A designed minibinder against a MarR family regulator

A lone cysteine sits in a loop of the target, a DNA-binding MarR family transcriptional regulator from Bacillales. The site considered here extends from this arginine-rich loop across a largely polar helix.

The target sequence is: MNLSLHEYISIIIHQTDLTLTSYVKNQLAPYNLAPEQNLVMMLLWEKDGLNQNEIAEQLVKDKTNVARMLSNLEQKGFIQRVCPKNDRRSLRVYLTEEGKQLGNHIIPLTEEFNDLVNKGITNEELNELKRILTKISNNVK

The 70-residue minibinder starts as: NEENEDEMDLEDFIRLMADLYRQYEMFLEAFLKGKISAEEFMEQLEDLGEMVVDAIRQYAEYLRRLREQQ

Structure prediction before any mutation:
Amino acid sequence: MNLSLHEYISIIIHQTDLTLTSYVKNQLAPYNLAPEQNLVMMLLWEKDGLNQNEIAEQLVKDKTNVARMLSNLEQKGFIQRVCPKNDRRSLRVYLTEEGKQLGNHIIPLTEEFNDLVNKGITNEELNELKRILTKISNNVK
Amino acid sequence: NEENEDEMDLEDFIRLMADLYRQYEMFLEAFLKGKISAEEFMEQLEDLGEMVVDAIRQYAEYLRRLREQQ
């Protein structure tokens, strides 16, 4: 009998993440988009033309992982990468027309999901939760 | 976490290495056309090199895990 697993906050966070990720994966599957790829797309829908290093920094992911995600998205036809004429940083990432139109479907789904997740939770509770999660994350850095 | 782990199996590795080579070609062309300086080109090569090493390391780890499962 496993008597203490549900008392460890790290396990609760992990199980919550698994539940949320499973839901999002099912919602995105019809659009040929994995949950982590959607994070990249959300950044680009907000601001197109980000370079690869900016995307890695914002997602807190290493460059190799981001390169894999961008390669897959480009192969799916949602983005394209170009070497800018006078930019010293890295390839710039632009939405294709198909990638822009994908946002018309995904952004409303994301808003719906956020409403579902926050149901019954006050803004004060959400802000405190964000603060606590940030503190927990920083404790292991 | 084996299901959410970013495993680098053979297909993933080949696809990533091909992508990195394509990035190299893009930067090389930009350098040869004068769009970027030699210093800028060398910076991009260093970044690409890091990613190649990381990809190889991840693939080697995948092979190690696969062997241990048998």

All structures and effects described here are computational predictions, and none has been confirmed by experiment. Each variant is made from the working design, the best so far, and its substitutions are carried forward only if it improves on that design. Substitutions always refer to the binder.

The first variant combines D6T in the N-terminal loop with D12S, R15H and Q23H in helix 1. The starting design cannot be placed reliably on the target, so the original contacts are unknown. The set is predicted to destabilize the complex, and no structural explanation is available.

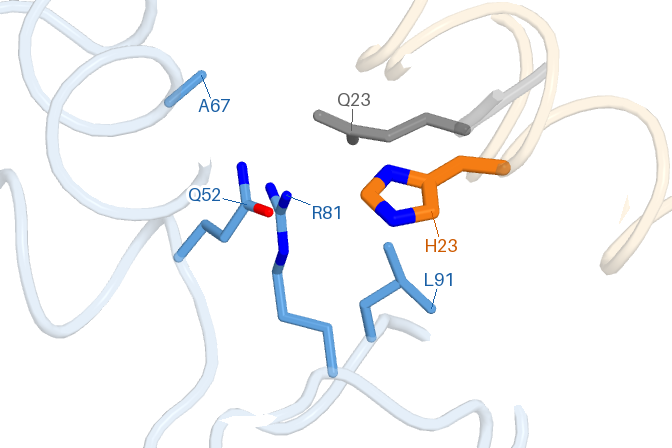
Q23H near target Q52, A67, R81 and L91, with the old side chain gray, the new one orange and target residues blue. Throughout, dashed lines are the polar contacts of just the one model drawn; the text follows the consensus of the predictions, so the two can differ.

E3F in the N-terminal loop and L32K in helix 1 also replace residues with unknown contacts. They are predicted to stabilize the complex and enter the working design. Binder F3 lies against target A34, Q37, R68, M69 and N72, while K32 has no consistent partner. The ring may help seat the loop, although neither substitution is tested alone.

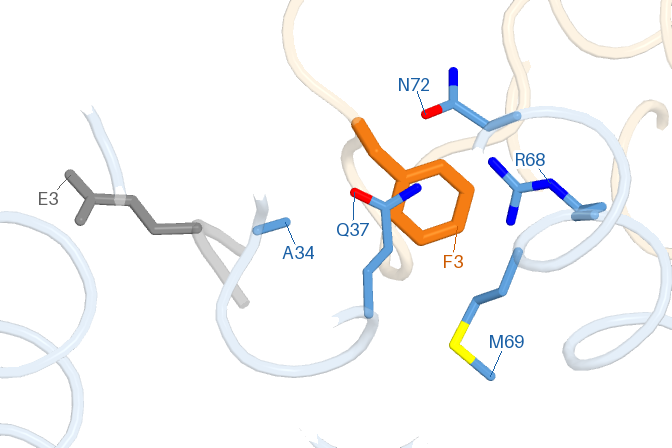
E3F with target A34, Q37, R68, M69 and N72, the old binder superimposed on the new pose.

D19I alters a helix 1 aspartate that bonds with target S71 and R81, and E50K reverses a helix 2 charge paired with target K63. The prediction is strong destabilization, with no dependable binding mode. Removing two acids that face basic residues is a likely cause.

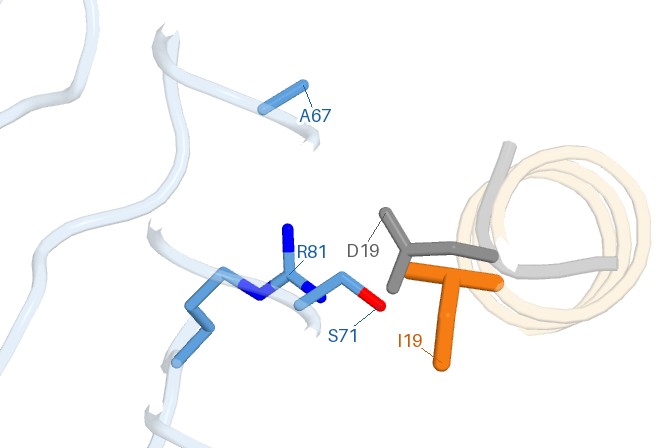
D19I with target A67, S71 and R81.

A30F enlarges a helix 1 residue resting on target C83, while Q44R replaces a helix 2 residue that grazes target R89 and S90. Predicted to stabilize the complex, both are retained. Binder F30 reaches target C83 and R88, whereas R44 only brushes R89, suggesting that aromatic packing matters more.

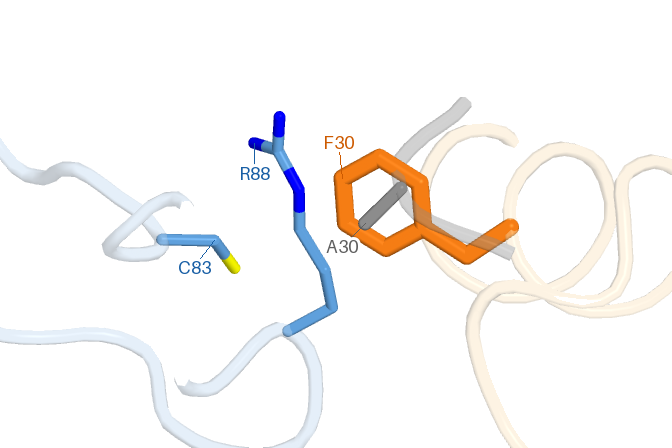
A30F with target C83 and R88.

In helix 1, R22D reverses the partner of target E74, and M26G removes a side chain lying against target C83 and L91. Together they are predicted to destabilize the complex severely, leaving the binder's placement uncertain. Charge repulsion, lost packing and glycine's weak helix propensity could all contribute.

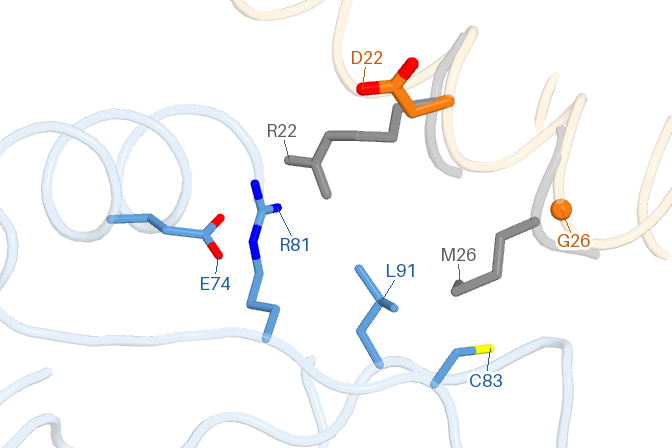
R22D and M26G with target E74, R81, C83 and L91.

F3D removes the ring beside target R68 and M69, and E5K replaces a loop glutamate bonded to target K61 and N65. Predicted stability is essentially unchanged. Neither new residue holds a contact, but binder D12 gains packing with target R68 and a hydrogen bond to N72, which may compensate.

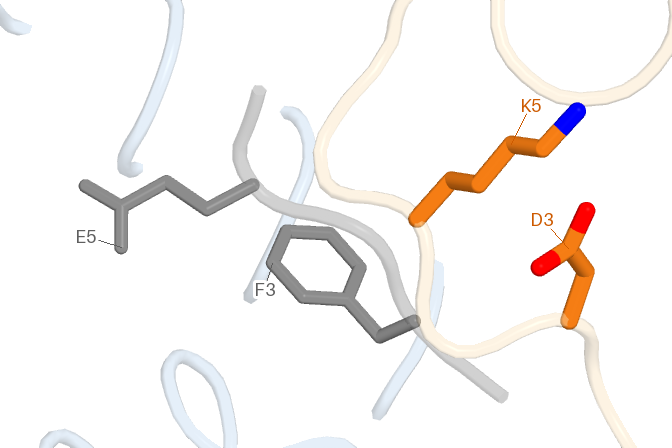
F3D and E5K, with no target residue close enough to draw.

F3Y adds a hydroxyl to the same ring, and R44Q restores glutamine at the fringe of target R89. The complex is predicted to be about as stable as before. Tyrosine keeps the ring's contacts, and Q44 hydrogen-bonds to the R89 backbone. Arginine thus seems dispensable here, which points to A30F as the source of the earlier gain.

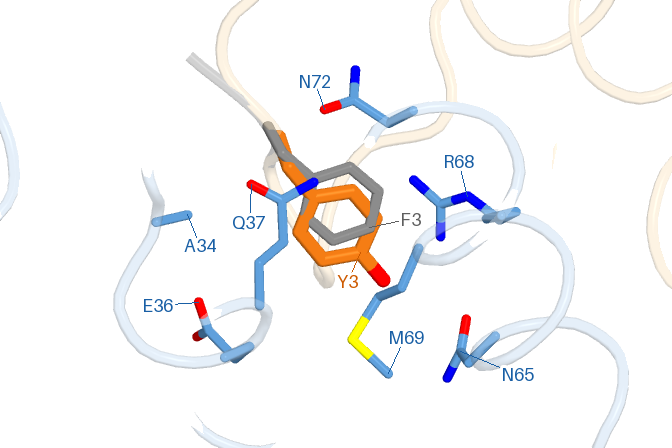
F3Y with target A34, Q37, R68, M69 and N72.

The next variant combines E5Q, at the partner of target K61, with F27L, K35M and R44E, whose original residues between them touch target C83, R88 and R89. A large destabilization is predicted, and no reliable arrangement emerges. Since positions 5 and 44 tolerate other changes, losing the F27 ring is one plausible but unproven cause.

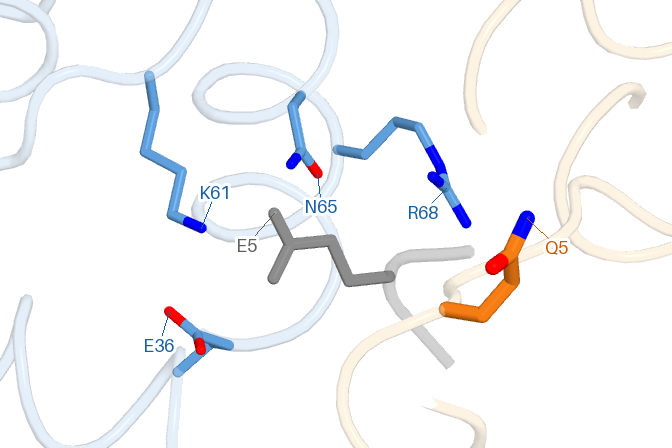
E5Q, superimposed on the earlier pose, with target E36, K61, N65 and R68.

M26F and M51T replace methionines that contact target C83 and L91, and K63 and T64, respectively. This pair is predicted to destabilize the complex. F26 keeps only L91, T51 keeps only T64, and binder F27 loses C83. Flexible chains may fit these surfaces better than a rigid ring or a short branch.

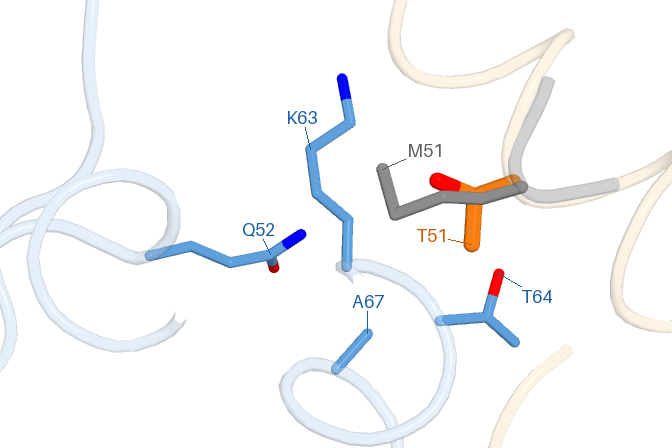
M51T with target Q52, K63, T64 and A67.

F3Q removes the ring from target R68 and its neighbors, while E50Y replaces an acid paired with target K63. Little changes in predicted stability. Q3 has no lasting contact, Y50 rests against K63, and binder D12 again gains contacts with R68 and N72. Packing can apparently stand in for the salt bridge at position 50.

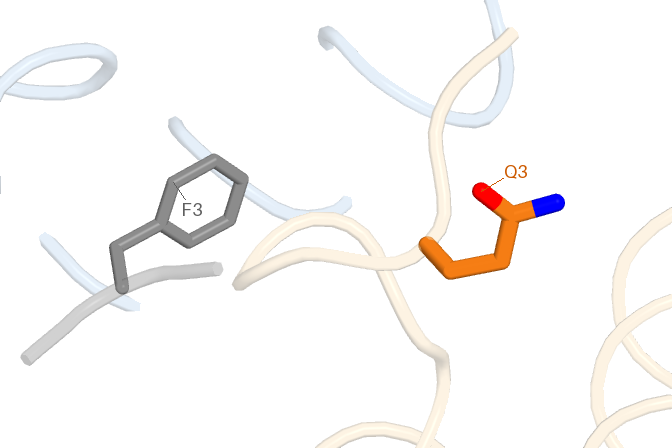
F3Q, with no target residue close enough to draw.

D19L and E50L remove the acids facing target R81 and K63, while F27Y and F30I alter both rings on target C83. The combination is predicted to destabilize the complex greatly, and the binder has no well-defined position. Lost charge pairing and disturbed aromatic packing are both credible explanations.

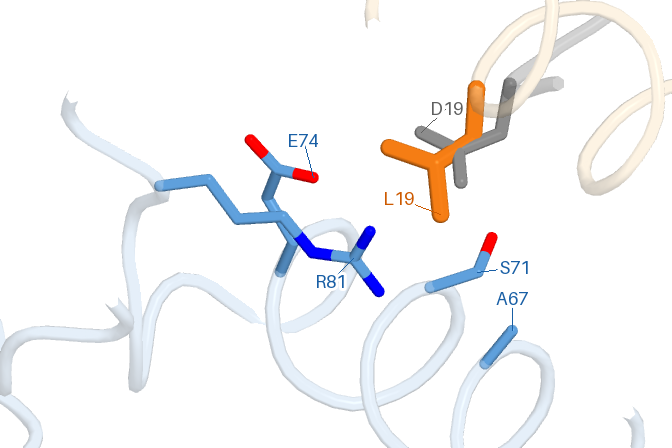
D19L with target A67, S71, E74 and R81.

Another variant joins R15G and F30L in helix 1 to D47E and D54E in helix 2. On the target, R15 contacts S71 and Q75, F30 covers C83 and R88, D47 pairs with K63, and D54 hydrogen-bonds to T64. Destabilization is predicted. E47 preserves its salt bridge, but G15 scarcely reaches the target, E54 loses the hydrogen bond, and neither L30 nor F27 meets C83. The cost may be cumulative.

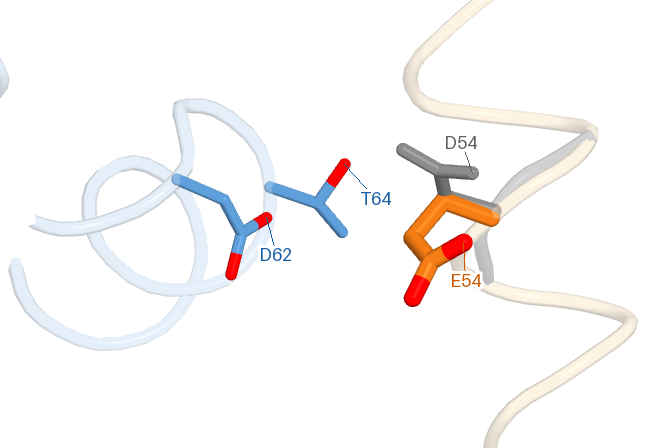
D54E with target D62 and T64.

D12Y and R22N replace the salt-bridge partners of target R68 and E74, while M51N and D54L change residues lying on target T64. These are predicted to destabilize the complex sharply. No trustworthy contacts remain to inspect, but disrupting polar pairs along both helices is a reasonable explanation.

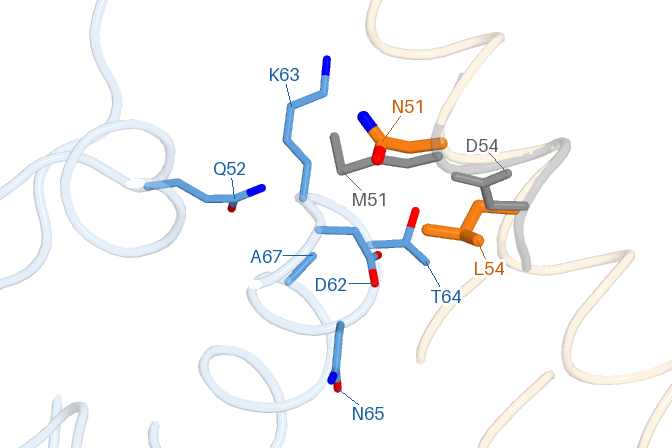
M51N and D54L, superimposed on the earlier pose, with target D62, K63, T64 and A67.

Q58M alone changes a helix 2 glutamine that only skims target T64 and R68. It is predicted to stabilize the complex and joins the working design. M58 settles against T64, and the binder's N-terminal loop shifts some contacts toward target N65. Methionine probably offers the threonine methyl group a better nonpolar partner.

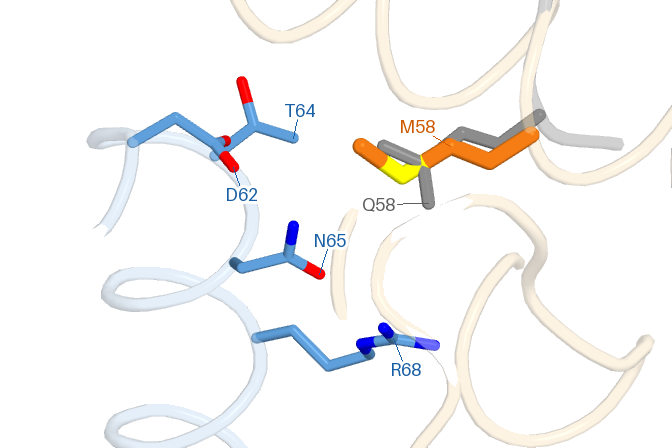
Q58M with target D62, T64, N65 and R68.

E7D alters a loop residue with a backbone hydrogen bond to target R68. It comes with R15M and D19L, at the polar partners of target N72 and R81, and M51R, beside target K63 and T64. The complex is predicted to be heavily destabilized, its geometry unresolved. Losing D19 is again a suspect, and R51 may repel K63.

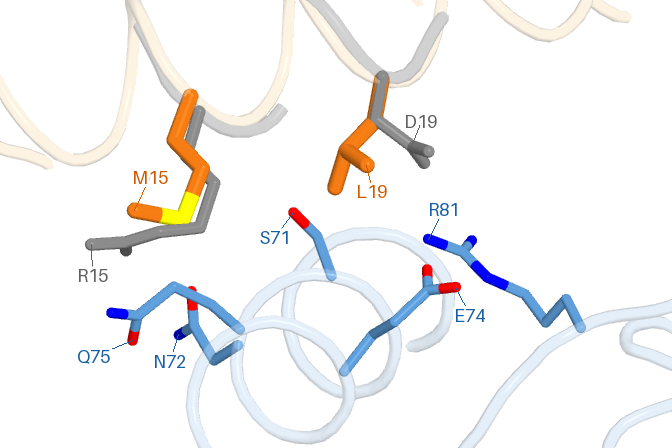
R15M and D19L, superimposed on the earlier pose, with target S71, N72, E74, Q75 and R81.

D54G removes a side chain that hydrogen-bonds to target T64 but lies near the acidic target D62. The predicted effect is neutral. Glycine hardly meets T64, and binder M58 gains contact with target N65. Relief of repulsion may offset the lost bond.

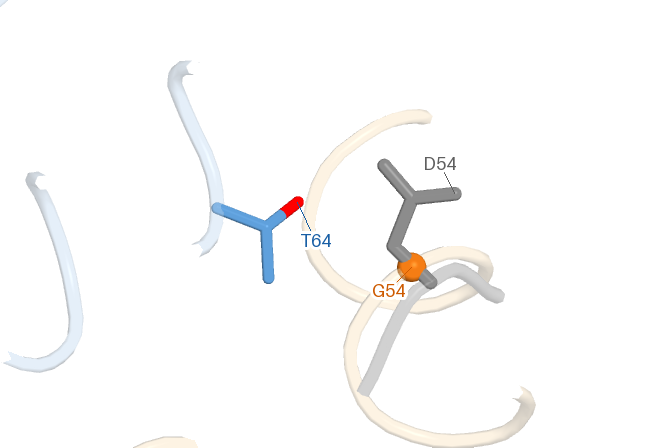
D54G with target T64.

N1S and D9P change loop residues with little or no target contact, while Q23I and K35E change residues resting on target L91 and R88, respectively. This variant is predicted to stabilize the complex and becomes the working design. I23 gives L91 a hydrophobic partner, E35 forms a salt bridge with R88, and S1 and P9 stay peripheral. Both new matches are chemically sensible, but their contributions cannot be separated.

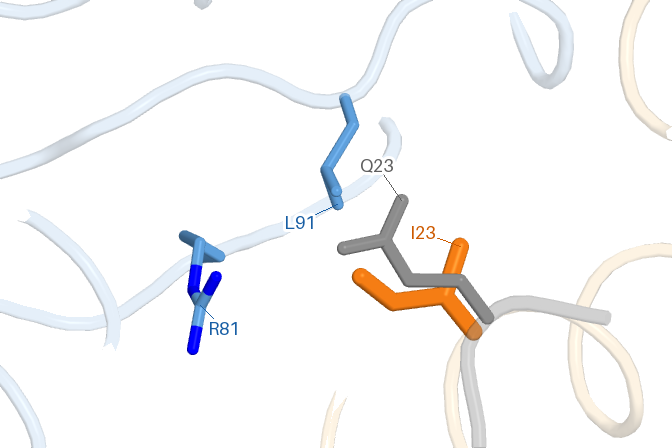
Q23I with target R81 and L91.

M51L exchanges the methionine on target K63 and T64 for a branched side chain. It is predicted neither to stabilize nor to destabilize the complex appreciably. Leucine keeps both contacts, which perhaps suffices even though binder D47 and E50 lose their salt bridges to K63.

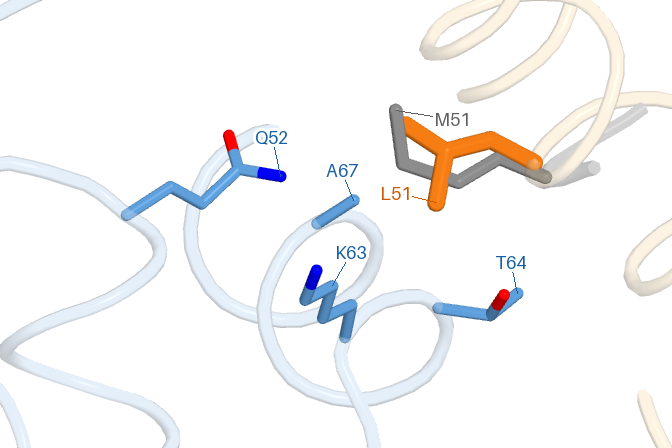
M51L with target Q52, K63, T64 and A67.

M51L and D54G together alter neighboring contacts with target T64. Predicted stability again stays level. L51 now touches target K63 and A67, G54 makes only glancing contact, and binder M58 gains target N65. This part of helix 2 appears able to redistribute its packing.

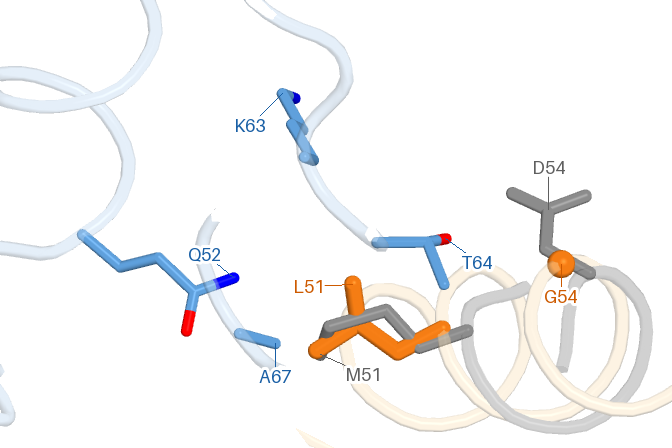
M51L and D54G with target Q52, K63, T64 and A67.

The best design overall carries E3F, L32K, A30F, Q44R, Q58M, N1S, D9P, Q23I and K35E. It is predicted to form a well-defined complex, far more stable than that of the starting design.

Its sequence is: SEFNEDEMPLEDFIRLMADLYRIYEMFLEFFKKGEISAEEFMERLEDLGEMVVDAIRMYAEYLRRLREQQ

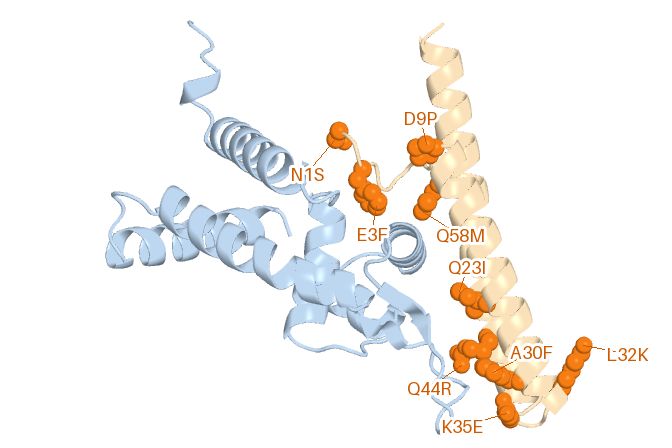
The final complex, with the target pale blue, the binder pale orange and side chains that differ from the start as orange spheres.

The predictions favor a binder that covers the target's cysteine-bearing loop with nonpolar side chains: aromatic F27 and F30 and flexible M26 on C83, with I23 on L91. They also favor acids opposite the target's basic residues, with D12 at R68, D19 at R81, E35 at R88, E40 at R89, and D47 and E50 at K63. Binder R15 supplies polar contact near target N72, while target T64 is suited by methionine at position 58 and methionine or leucine at 51. Positions 3, 44 and 54 are more permissive.

The predictions disfavor variants with a hydrophobic residue at 19, a polar or charged one at 51, aliphatic replacements for the rings at 27 and 30, or loss of R22. Each of these changes appears only alongside other substitutions, so the cautions describe recurring patterns whose individual causes remain inferred.